A tryptophan on one helix of SecB marks the site examined here, which also takes in an exposed strand edge and a loop rich in nonpolar residues. The target was the preprotein translocase subunit SecB from Eubacteriales, possibly a single domain of it, and the binder was a 73-residue miniprotein. All structures were predicted, and every effect on binding was judged from the modelled interface rather than measured.

Target sequence: MKLDKKHYHSIQLKKIQLISLKSTYNESNEGLEGNVPLSISLKNAGEVTDRNKGVCYLQVNIGSENKESELFNVEIVYKGFCESSVDISEKDLKFYLEVQSIPMLWAYARESINNIIVKMGLPPIILPAVNINEIIGEIIREDKMKED

Starting binder: MKKDIIITIEYPEDVDGEKLIKERVYVIEYDEGEEGNGTIEEILFRYRPFIDDNGNITYPLQIKIKFLYNIKR

A model of the two together, with the target as the first chain:
């Protein structure tokens, strides 16, 4: 008997709702070609709303840091509704709402943003594959040093 | 040709009874012609938890990713 399957089903993201979508295409900057600097900003929040229930939010902004040469800007906000089928502490629910739920909201935001980008006549945004072993190693070393 | 992805993670840290916003910045080099062994999302969403300078657990408030986006006409 494996207890981990029961724990996987205790907290569920029941509903995802698009709250806000704002997009602009700047025709004055249509001459941009090749490698253009972009910035993606992710902001998240979670809130316990009732016993074993809560909401989570993800706001994603994408555009240029230099607004004078910005070709496009998209801002999107998704809200998730979460419920636990068993009693859990408010602390554990808050952790799920602020951390573990966010990748699912990101998947919806990424799809929506790319759909908009393609309608602007631009290629979809695909973050490259990277070698993450060095990054993970650096984080682990830093955490161990702080425990001393 | 090597390019950079810059990830900035903002998080709260309790300093002398005040919550201050701190940053960690990661610079990831990649080559467009080479395969990686992971994704940026794995870095952003798979690390748990952050440990601040006082040894306390904290969580990101904002994550910013800067990269080069190729527009081909």
């Amino acid at each position: 008997m494996k207890l981990d399957k029961k724990h996987y089903h205790s907290i569920q993201l029941k509903k995802i709702q698009l709250i806000s979508l704002k997009s602009t295409y700047n025709e004055s900057n249509e001459g941009l070609e090749g490698n253009v600097p972009l910035s993606i900003s992710l902001k998240n929040a979670g809130e316990v709303t009732d016993r074993n229930k809560g909401v989570c939010y993800l706001q994603v902004n994408i555009g240029s840091e230099n607004k004078e040469s910005e070709l496009f800007n998209v801002e999107i906000v998704y809200k998730g509704f979460c419920e636990s089928s068993v009693d859990i502490s408010e602390k554990d629910l808050k952790f799920y709402l602020e951390v573990q739920s966010i990748p699912m909201l990101w998947a919806y935001a990424r799809e929506s943003i790319n759909n908009i980008i393609v309608k602007m006549g631009l290629p979809p945004i695909i973050l490259p594959a990277v070698n993450i072993n060095e990054i993970i190693g650096e984080i682990i070393r830093e955490d161990k040093m702080k425990e001393d | 040709m090597k390019k950079d992805i810059i990830i900035t993670i903002e998080y709260p840290e309790d300093v002398d009874g005040e919550k201050l916003i701190k940053e960690r910045v990661y610079v990831i080099e990649y080559d467009e012609g080479e395969e990686g062994n992971g994704t940026i999302e794995e870095i952003l969403f798979r690390y748990r938890p952050f440990i601040d300078d006082n040894g306390n657990i904290t969580y990101p408030l904002q994550i910013k990713i800067k990269f080069l986006y190729n527009i081909k006409r």

Initially, the binder's C-terminal strand paired with the target's strand from Val36 to Leu42, while its helix lay against target Trp106. Each design below introduced changes into the running best, at first this starting binder.

The first design carried Pro49Phe/Asp53Glu/Leu61Thr/Phe67Tyr. Pro49 and Leu61 had only grazed the target, Asp53 had formed a salt bridge with target Lys146, and Phe67 had packed against target Leu38, Ile40, Ile125 and Leu127. The changes probably left the binder holding the target more tightly, as modelled, and were carried forward. Phe49 reached target Phe95, Tyr67 kept all its packing partners but Ile40, and Glu53 lost the salt bridge. The new aromatic contact may have helped, although no change was tested alone.

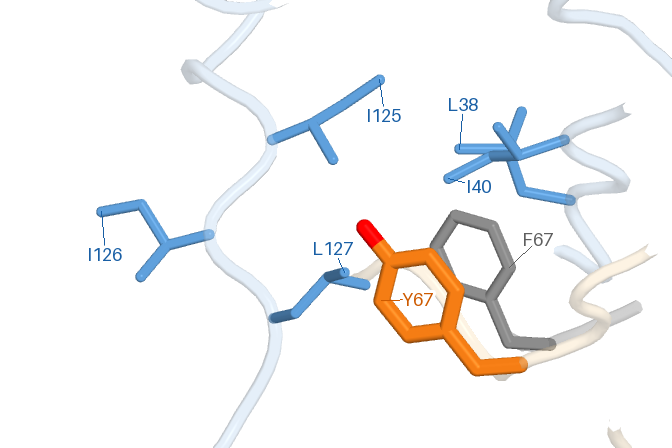
Phe67Tyr beside target Leu38, Ile40, Ile125 and Leu127, with the old side chain gray, the new one orange and target residues blue. In every panel, a dashed line is a polar contact in that particular model; the text follows the consensus of the predictions, so the two can differ.

In Glu29Leu/Arg48Tyr/Ile63Ala, Glu29 had lacked a steady partner, Arg48 had rested on target Val99, and Ile63 had shared backbone hydrogen bonding with target Leu42. For this binder, predicted association was strongly disfavored relative to the running best. No reliable pose emerged. Alanine suits a strand less well than isoleucine, so the pairing may have weakened.

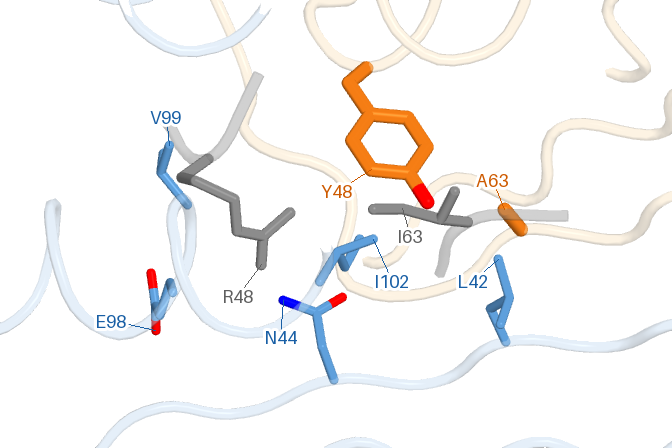
Ile63Ala and Arg48Tyr near target Leu42, Val99 and Ile102.

Glu18Asp/Asn37Gln/Arg48Gly/Asn70Gln replaced a noncontacting glutamate and three interface residues: Asn37 had hydrogen-bonded to target Val130, Asn131 and Ile132, Arg48 had touched target Val99, and Asn70 had bonded to target Asn35. With these changes, predicted affinity fell. Gln37 lost the bonds to Asn131 and Ile132, perhaps being too long, and Gly48 lost its contact. Gln70 kept its bond, and a new salt bridge from Asp18 to target Lys144 evidently did not compensate.

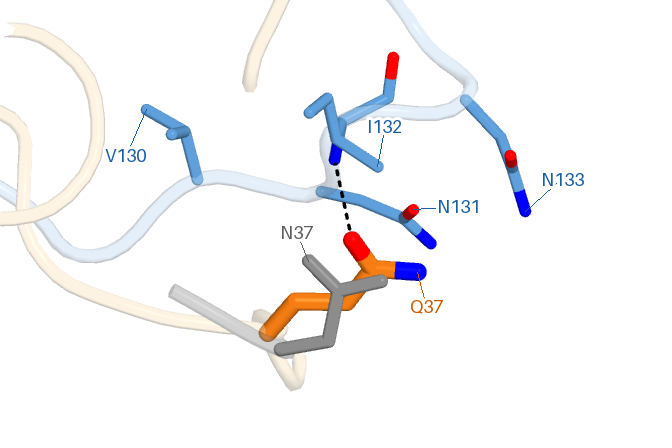
Asn37Gln beside target Val130, Asn131 and Ile132.

Lys22Gln/Glu41Lys/Pro60Glu came next. Lys22 and Pro60 had made little or no contact, whereas Glu41 had packed on and hydrogen-bonded to target Trp106 and formed a salt bridge with target Arg110. The computed outcome for binding was a steep decline. The pose shifted, and none of the new residues found a lasting partner. Lysine cannot accept the tryptophan's hydrogen bond and would repel the arginine, making the charge reversal a likely cause.

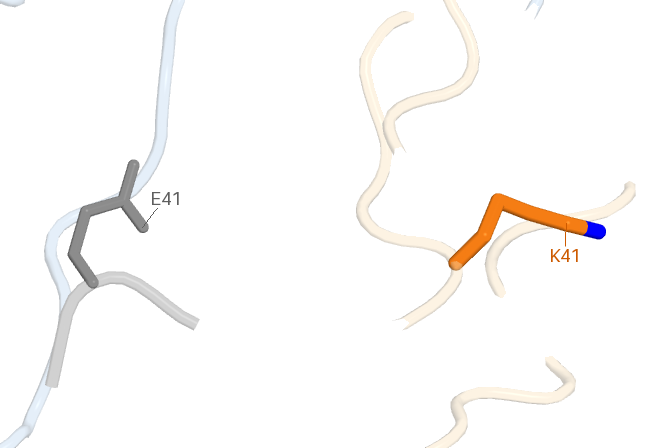
Glu41Lys, with the old binder laid onto the new pose and no target residue near enough to draw.

In Ile51Lys/Ile57Val/Ile71Leu, Ile51 had no stable contact in the running best, Ile57 had packed on target Met1 and Phe95, and Ile71 on target Val36 and Leu122. The binder bearing these changes was predicted to engage the target more tightly and became the running best. Lys51 reached Met1, and Val57 kept both partners. Binder Leu71 gave up Leu122 but lay against target Leu32, Glu33, Val36 and Leu71, while binder Phe49 gained target Met1 and Lys2. Broader packing at both ends of the interface may explain the gain.

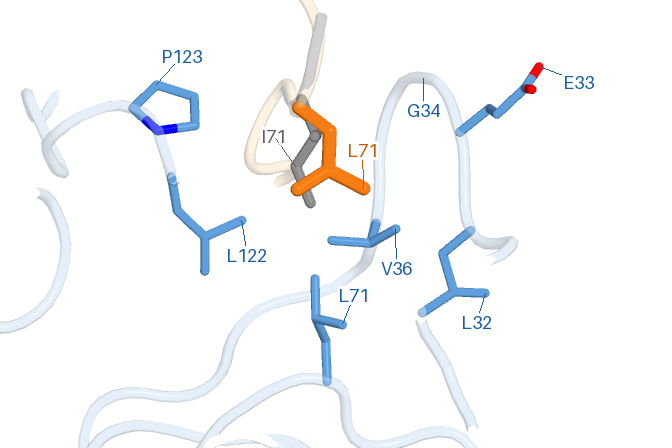
Binder Ile71Leu among target Leu32, Glu33, Val36, Leu71 and Leu122.

Phe50Leu/Thr58Ile/Gln62Glu altered Phe50, which had brushed target Met1, the noncontacting Thr58, and Gln62, which had bonded to target Ser41 and packed on target Lys43. The predictions suggested that this probably left the binder less tightly bound. Glu62 kept both contacts but formed no salt bridge with the lysine. Binder Phe49 lost target Met1 and Lys2, possibly an indirect effect of changing its neighbor.

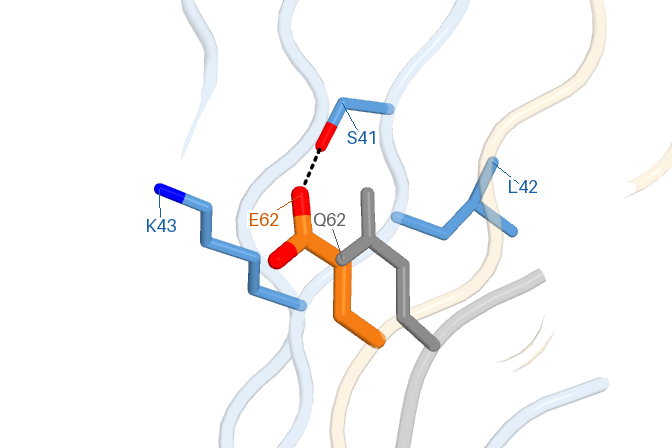
Gln62Glu beside target Ser41, Leu42 and Lys43.

In Lys3Ala/Glu29His/Phe50Trp/Ile65Thr, the first three residues had been peripheral, while Ile65 had paired through its backbone with target Ile40. For this binder, modelled association was heavily disfavored relative to the running best, and no pose could be assigned with confidence. Threonine may have been too polar beside the target's Ile40 and Leu42, but the changes could not be separated.

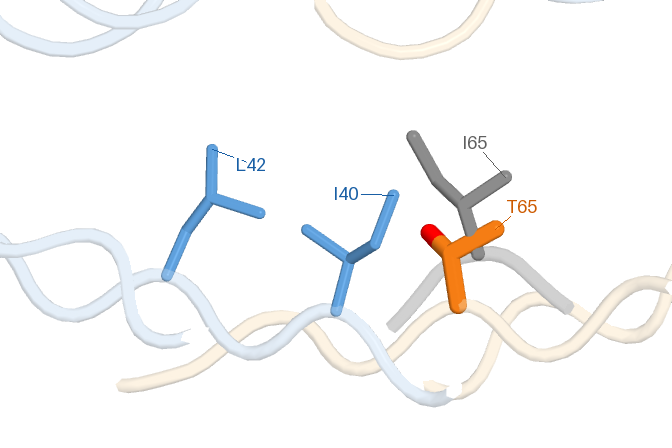
Ile65Thr near target Ile40 and Leu42.

Lys19Ala/Arg46Ala/Lys66Gly/Lys72Ser replaced four basic residues, of which only Lys66 had a firm partner, packing against target Glu65 in a salt bridge. With these changes, predicted affinity dropped sharply, and the binder's placement was uncertain. Glycine could not supply that charge and may also have loosened the pairing strand.

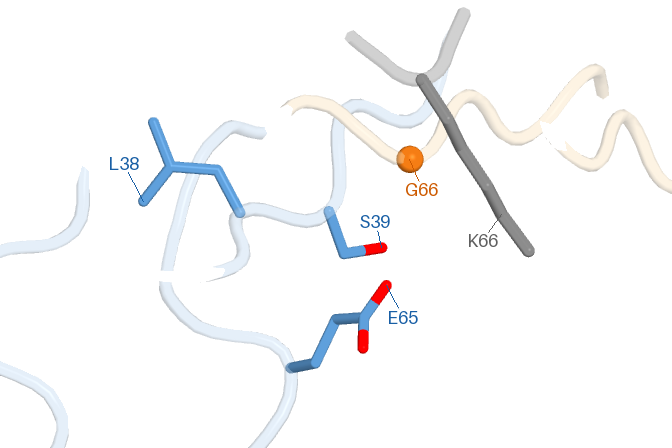
Lys66Gly near target Leu38, Ser39 and Glu65.

Ile21Glu/Glu23Asn/Tyr30Lys/Leu68Gln involved two marginal residues, along with Tyr30, which had covered target Pro128 and Val130, and Leu68, which had covered target Asn35 and Pro37. The binding outcome was a large predicted decline, with no dependable pose. Polar side chains were plausibly poor substitutes against the two target prolines.

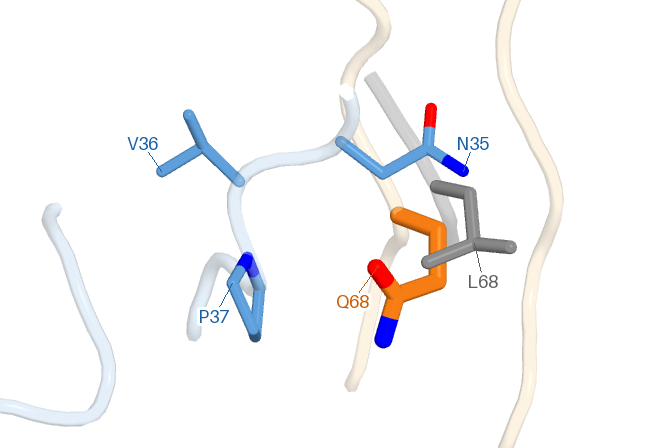
Leu68Gln beside target Asn35, Val36 and Pro37.

In Arg46Val/Tyr59Ala/Pro60Ser/Leu68Asp, Arg46 and Pro60 had scarcely met the target. Tyr59 had packed on target Phe95, Glu98 and Val99, and Leu68 on target Asn35 and Pro37. This binder was expected to engage the target far less tightly than the running best. It shifted position, Ala59 made no steady contact, and Asp68 bonded to Asn35 but left Pro37. The loss of nonpolar surface at both positions probably contributed.

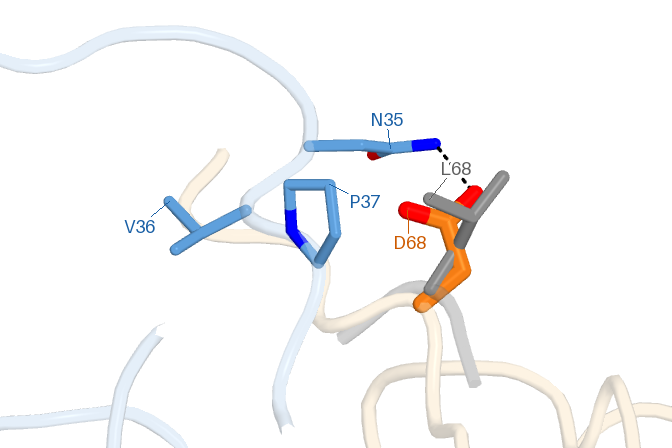
Leu68Asp beside target Asn35, Val36 and Pro37.

Ile21Val/Ile40Thr/Glu41Met/Lys66Leu changed the peripheral Ile21, binder Ile40, which had packed on target Leu127, and Glu41 and Lys66, the partners of target Arg110 and Glu65. In the prediction, this probably left the binder holding the target much more weakly. No trustworthy pose was found. Neither methionine nor leucine can form a salt bridge, and threonine offers less nonpolar surface, so several losses may have combined.

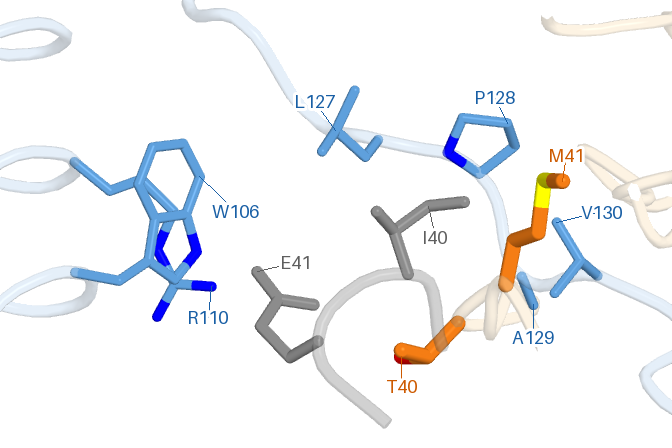
Glu41Met and Ile40Thr laid onto the earlier design's pose, near target Trp106, Arg110 and Leu127.

In Lys22Arg/Gly38Ala/Ile40His, Lys22 had skimmed target Glu142 and Asp143, Gly38 had bonded to the backbone of target Val130, and binder Ile40 had rested on target Leu127. Predicted association for this binder was strongly disfavored relative to the running best. Ala38 kept the backbone bond and touched target Ile132. His40 packed on target Trp106, Arg110 and Leu127 and bonded to the arginine, but binder Glu41 lost its bond to Trp106. The histidine may have disturbed the glutamate's arrangement.

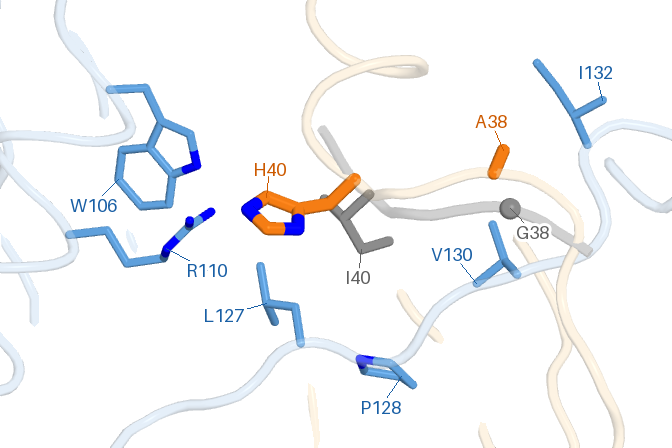
Ile40His and Gly38Ala near target Trp106, Arg110, Leu127, Val130 and Ile132.

Glu29Met/Gly36Ala/Tyr59His replaced two residues at the fringe of the interface, together with Tyr59, which had lain on target Phe95, Glu98 and Val99. With these changes, computed affinity fell steeply, and the pose was unresolved. The smaller, more polar histidine may have covered that patch poorly, or alanine may have strained the glycine-rich loop.

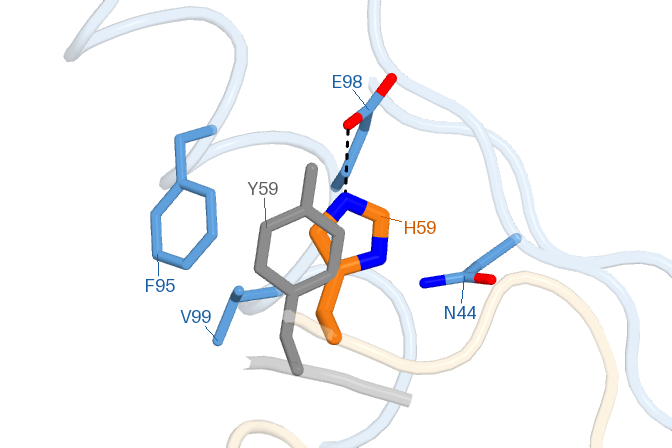
Tyr59His near target Phe95, Glu98 and Val99.

Glu41Asp/Val57Ala/Leu68Tyr altered the partners of target Trp106 and Arg110, Met1 and Phe95, and Asn35 and Pro37, respectively. The modelled outcome for binding was a decline. Asp41 kept the hydrogen bond and salt bridge but no longer packed on Trp106. Ala57 and Tyr68 retained their partners, although binder Lys51 lost target Met1. The shorter side chains at 41 and 57 may have left the fit looser.

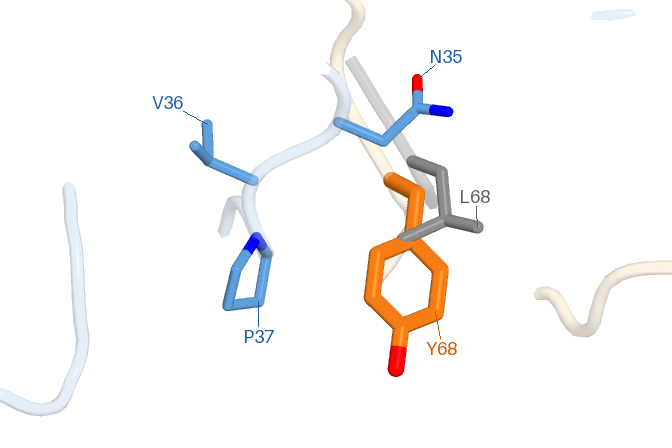
Leu68Tyr beside target Asn35, Val36 and Pro37.

In Gly38Tyr/Tyr69Ile/Asn70Gln/Arg73Leu, Gly38 had bonded to target Val130, and Asn70 and Arg73 had been marginal. Tyr69 had packed on target Leu38, Phe72, Pro123 and Ile125 and bonded to the Pro123 backbone. This binder was predicted to engage the target less tightly than the running best. Tyr38 added contact with target Ile132, but Ile69 packed only on target Val36 and Leu38. It apparently lacked the reach of tyrosine, as well as its hydroxyl.

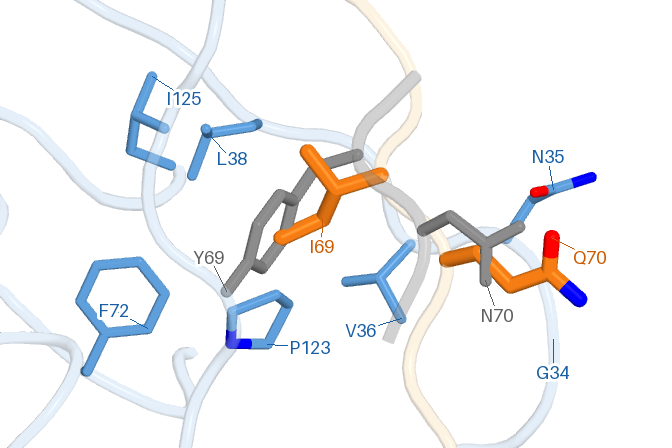
Tyr69Ile and Asn70Gln near target Val36, Leu38, Phe72, Pro123 and Ile125.

Val25Leu/Tyr30Leu/Gln62Tyr/Tyr69Ala changed the peripheral Val25, Tyr30 on target Pro128 and Val130, Gln62 on target Ser41 and Lys43, and Tyr69 in the pocket by target Phe72. As computed, this probably left the binder far less tightly bound. The pose moved. Tyr62 kept its partners and Leu25 reached target Ile135, but Leu30 left Pro128, and Ala69 packed only on target Leu38. Emptying the pocket was a plausible contributor.

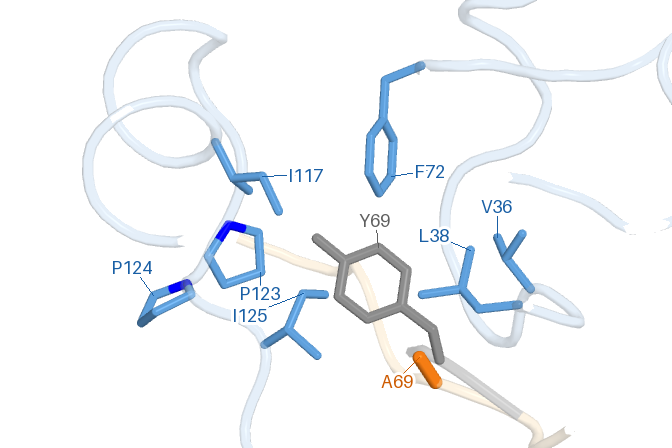
Tyr69Ala near target Leu38, Phe72, Pro123 and Ile125.

In Gly38Leu/Phe50Met/Leu68Phe/Arg73Asn, Gly38 had bonded to target Val130, Leu68 had covered target Asn35 and Pro37, and the other two had made only glancing contact. For this binder, predicted association was on par with the running best, which was retained. Binder Leu38 kept the backbone bond and packed on target Leu127, Val130 and Ile132, while Phe68 preserved both contacts. Losses elsewhere, including that of binder Phe49 with target Met1, may have offset the added packing.

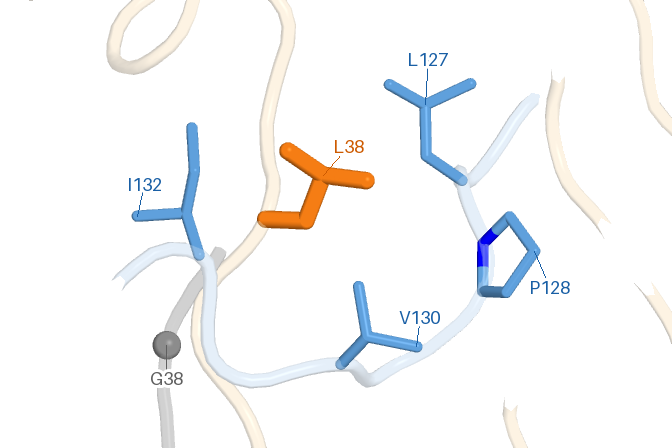
Gly38Leu near target Leu127, Val130 and Ile132, with the old binder laid onto the new pose.

The best design overall was the fifth, which differed from the start by Pro49Phe/Ile51Lys/Asp53Glu/Ile57Val/Leu61Thr/Phe67Tyr/Ile71Leu. Its interface was modelled with confidence, and its predicted binding exceeded that of the starting binder.

Final binder: MKKDIIITIEYPEDVDGEKLIKERVYVIEYDEGEEGNGTIEEILFRYRFFKDENGNVTYPTQIKIKYLYNLKR

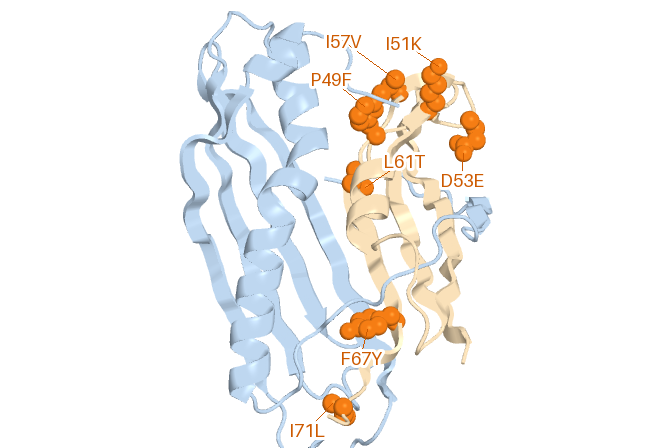
The final complex, with the target pale blue, the binder pale orange and side chains differing from the start as orange spheres.

Because changes always came in groups, the preferences at individual positions remained inferences. The predictions favored a binder strand that paired with the target through positions 63, 65, 67 and 69, with isoleucines at the first two and an aromatic ring at 67. They favored tyrosine at 69 to reach target Phe72 and Pro123, leucine or phenylalanine at 68 over target Pro37, and leucine at 71. Toward target Phe95 and Val99, they favored aromatic residues at 49 and 59. Along the target loop from Leu127 to Ile132, they favored binder Tyr30, Asn37 and Ile40, with room for leucine at 38.

The preferred charged residues were binder Glu41, against target Trp106 and Arg110, and binder Lys66, opposite target Glu65. The predictions disfavored designs that removed or reversed these charges, shrank the tyrosines at 30, 59 or 69, placed alanine or glycine at 63 or 66 in the pairing strand, or put polar residues at 40, 65 or 68.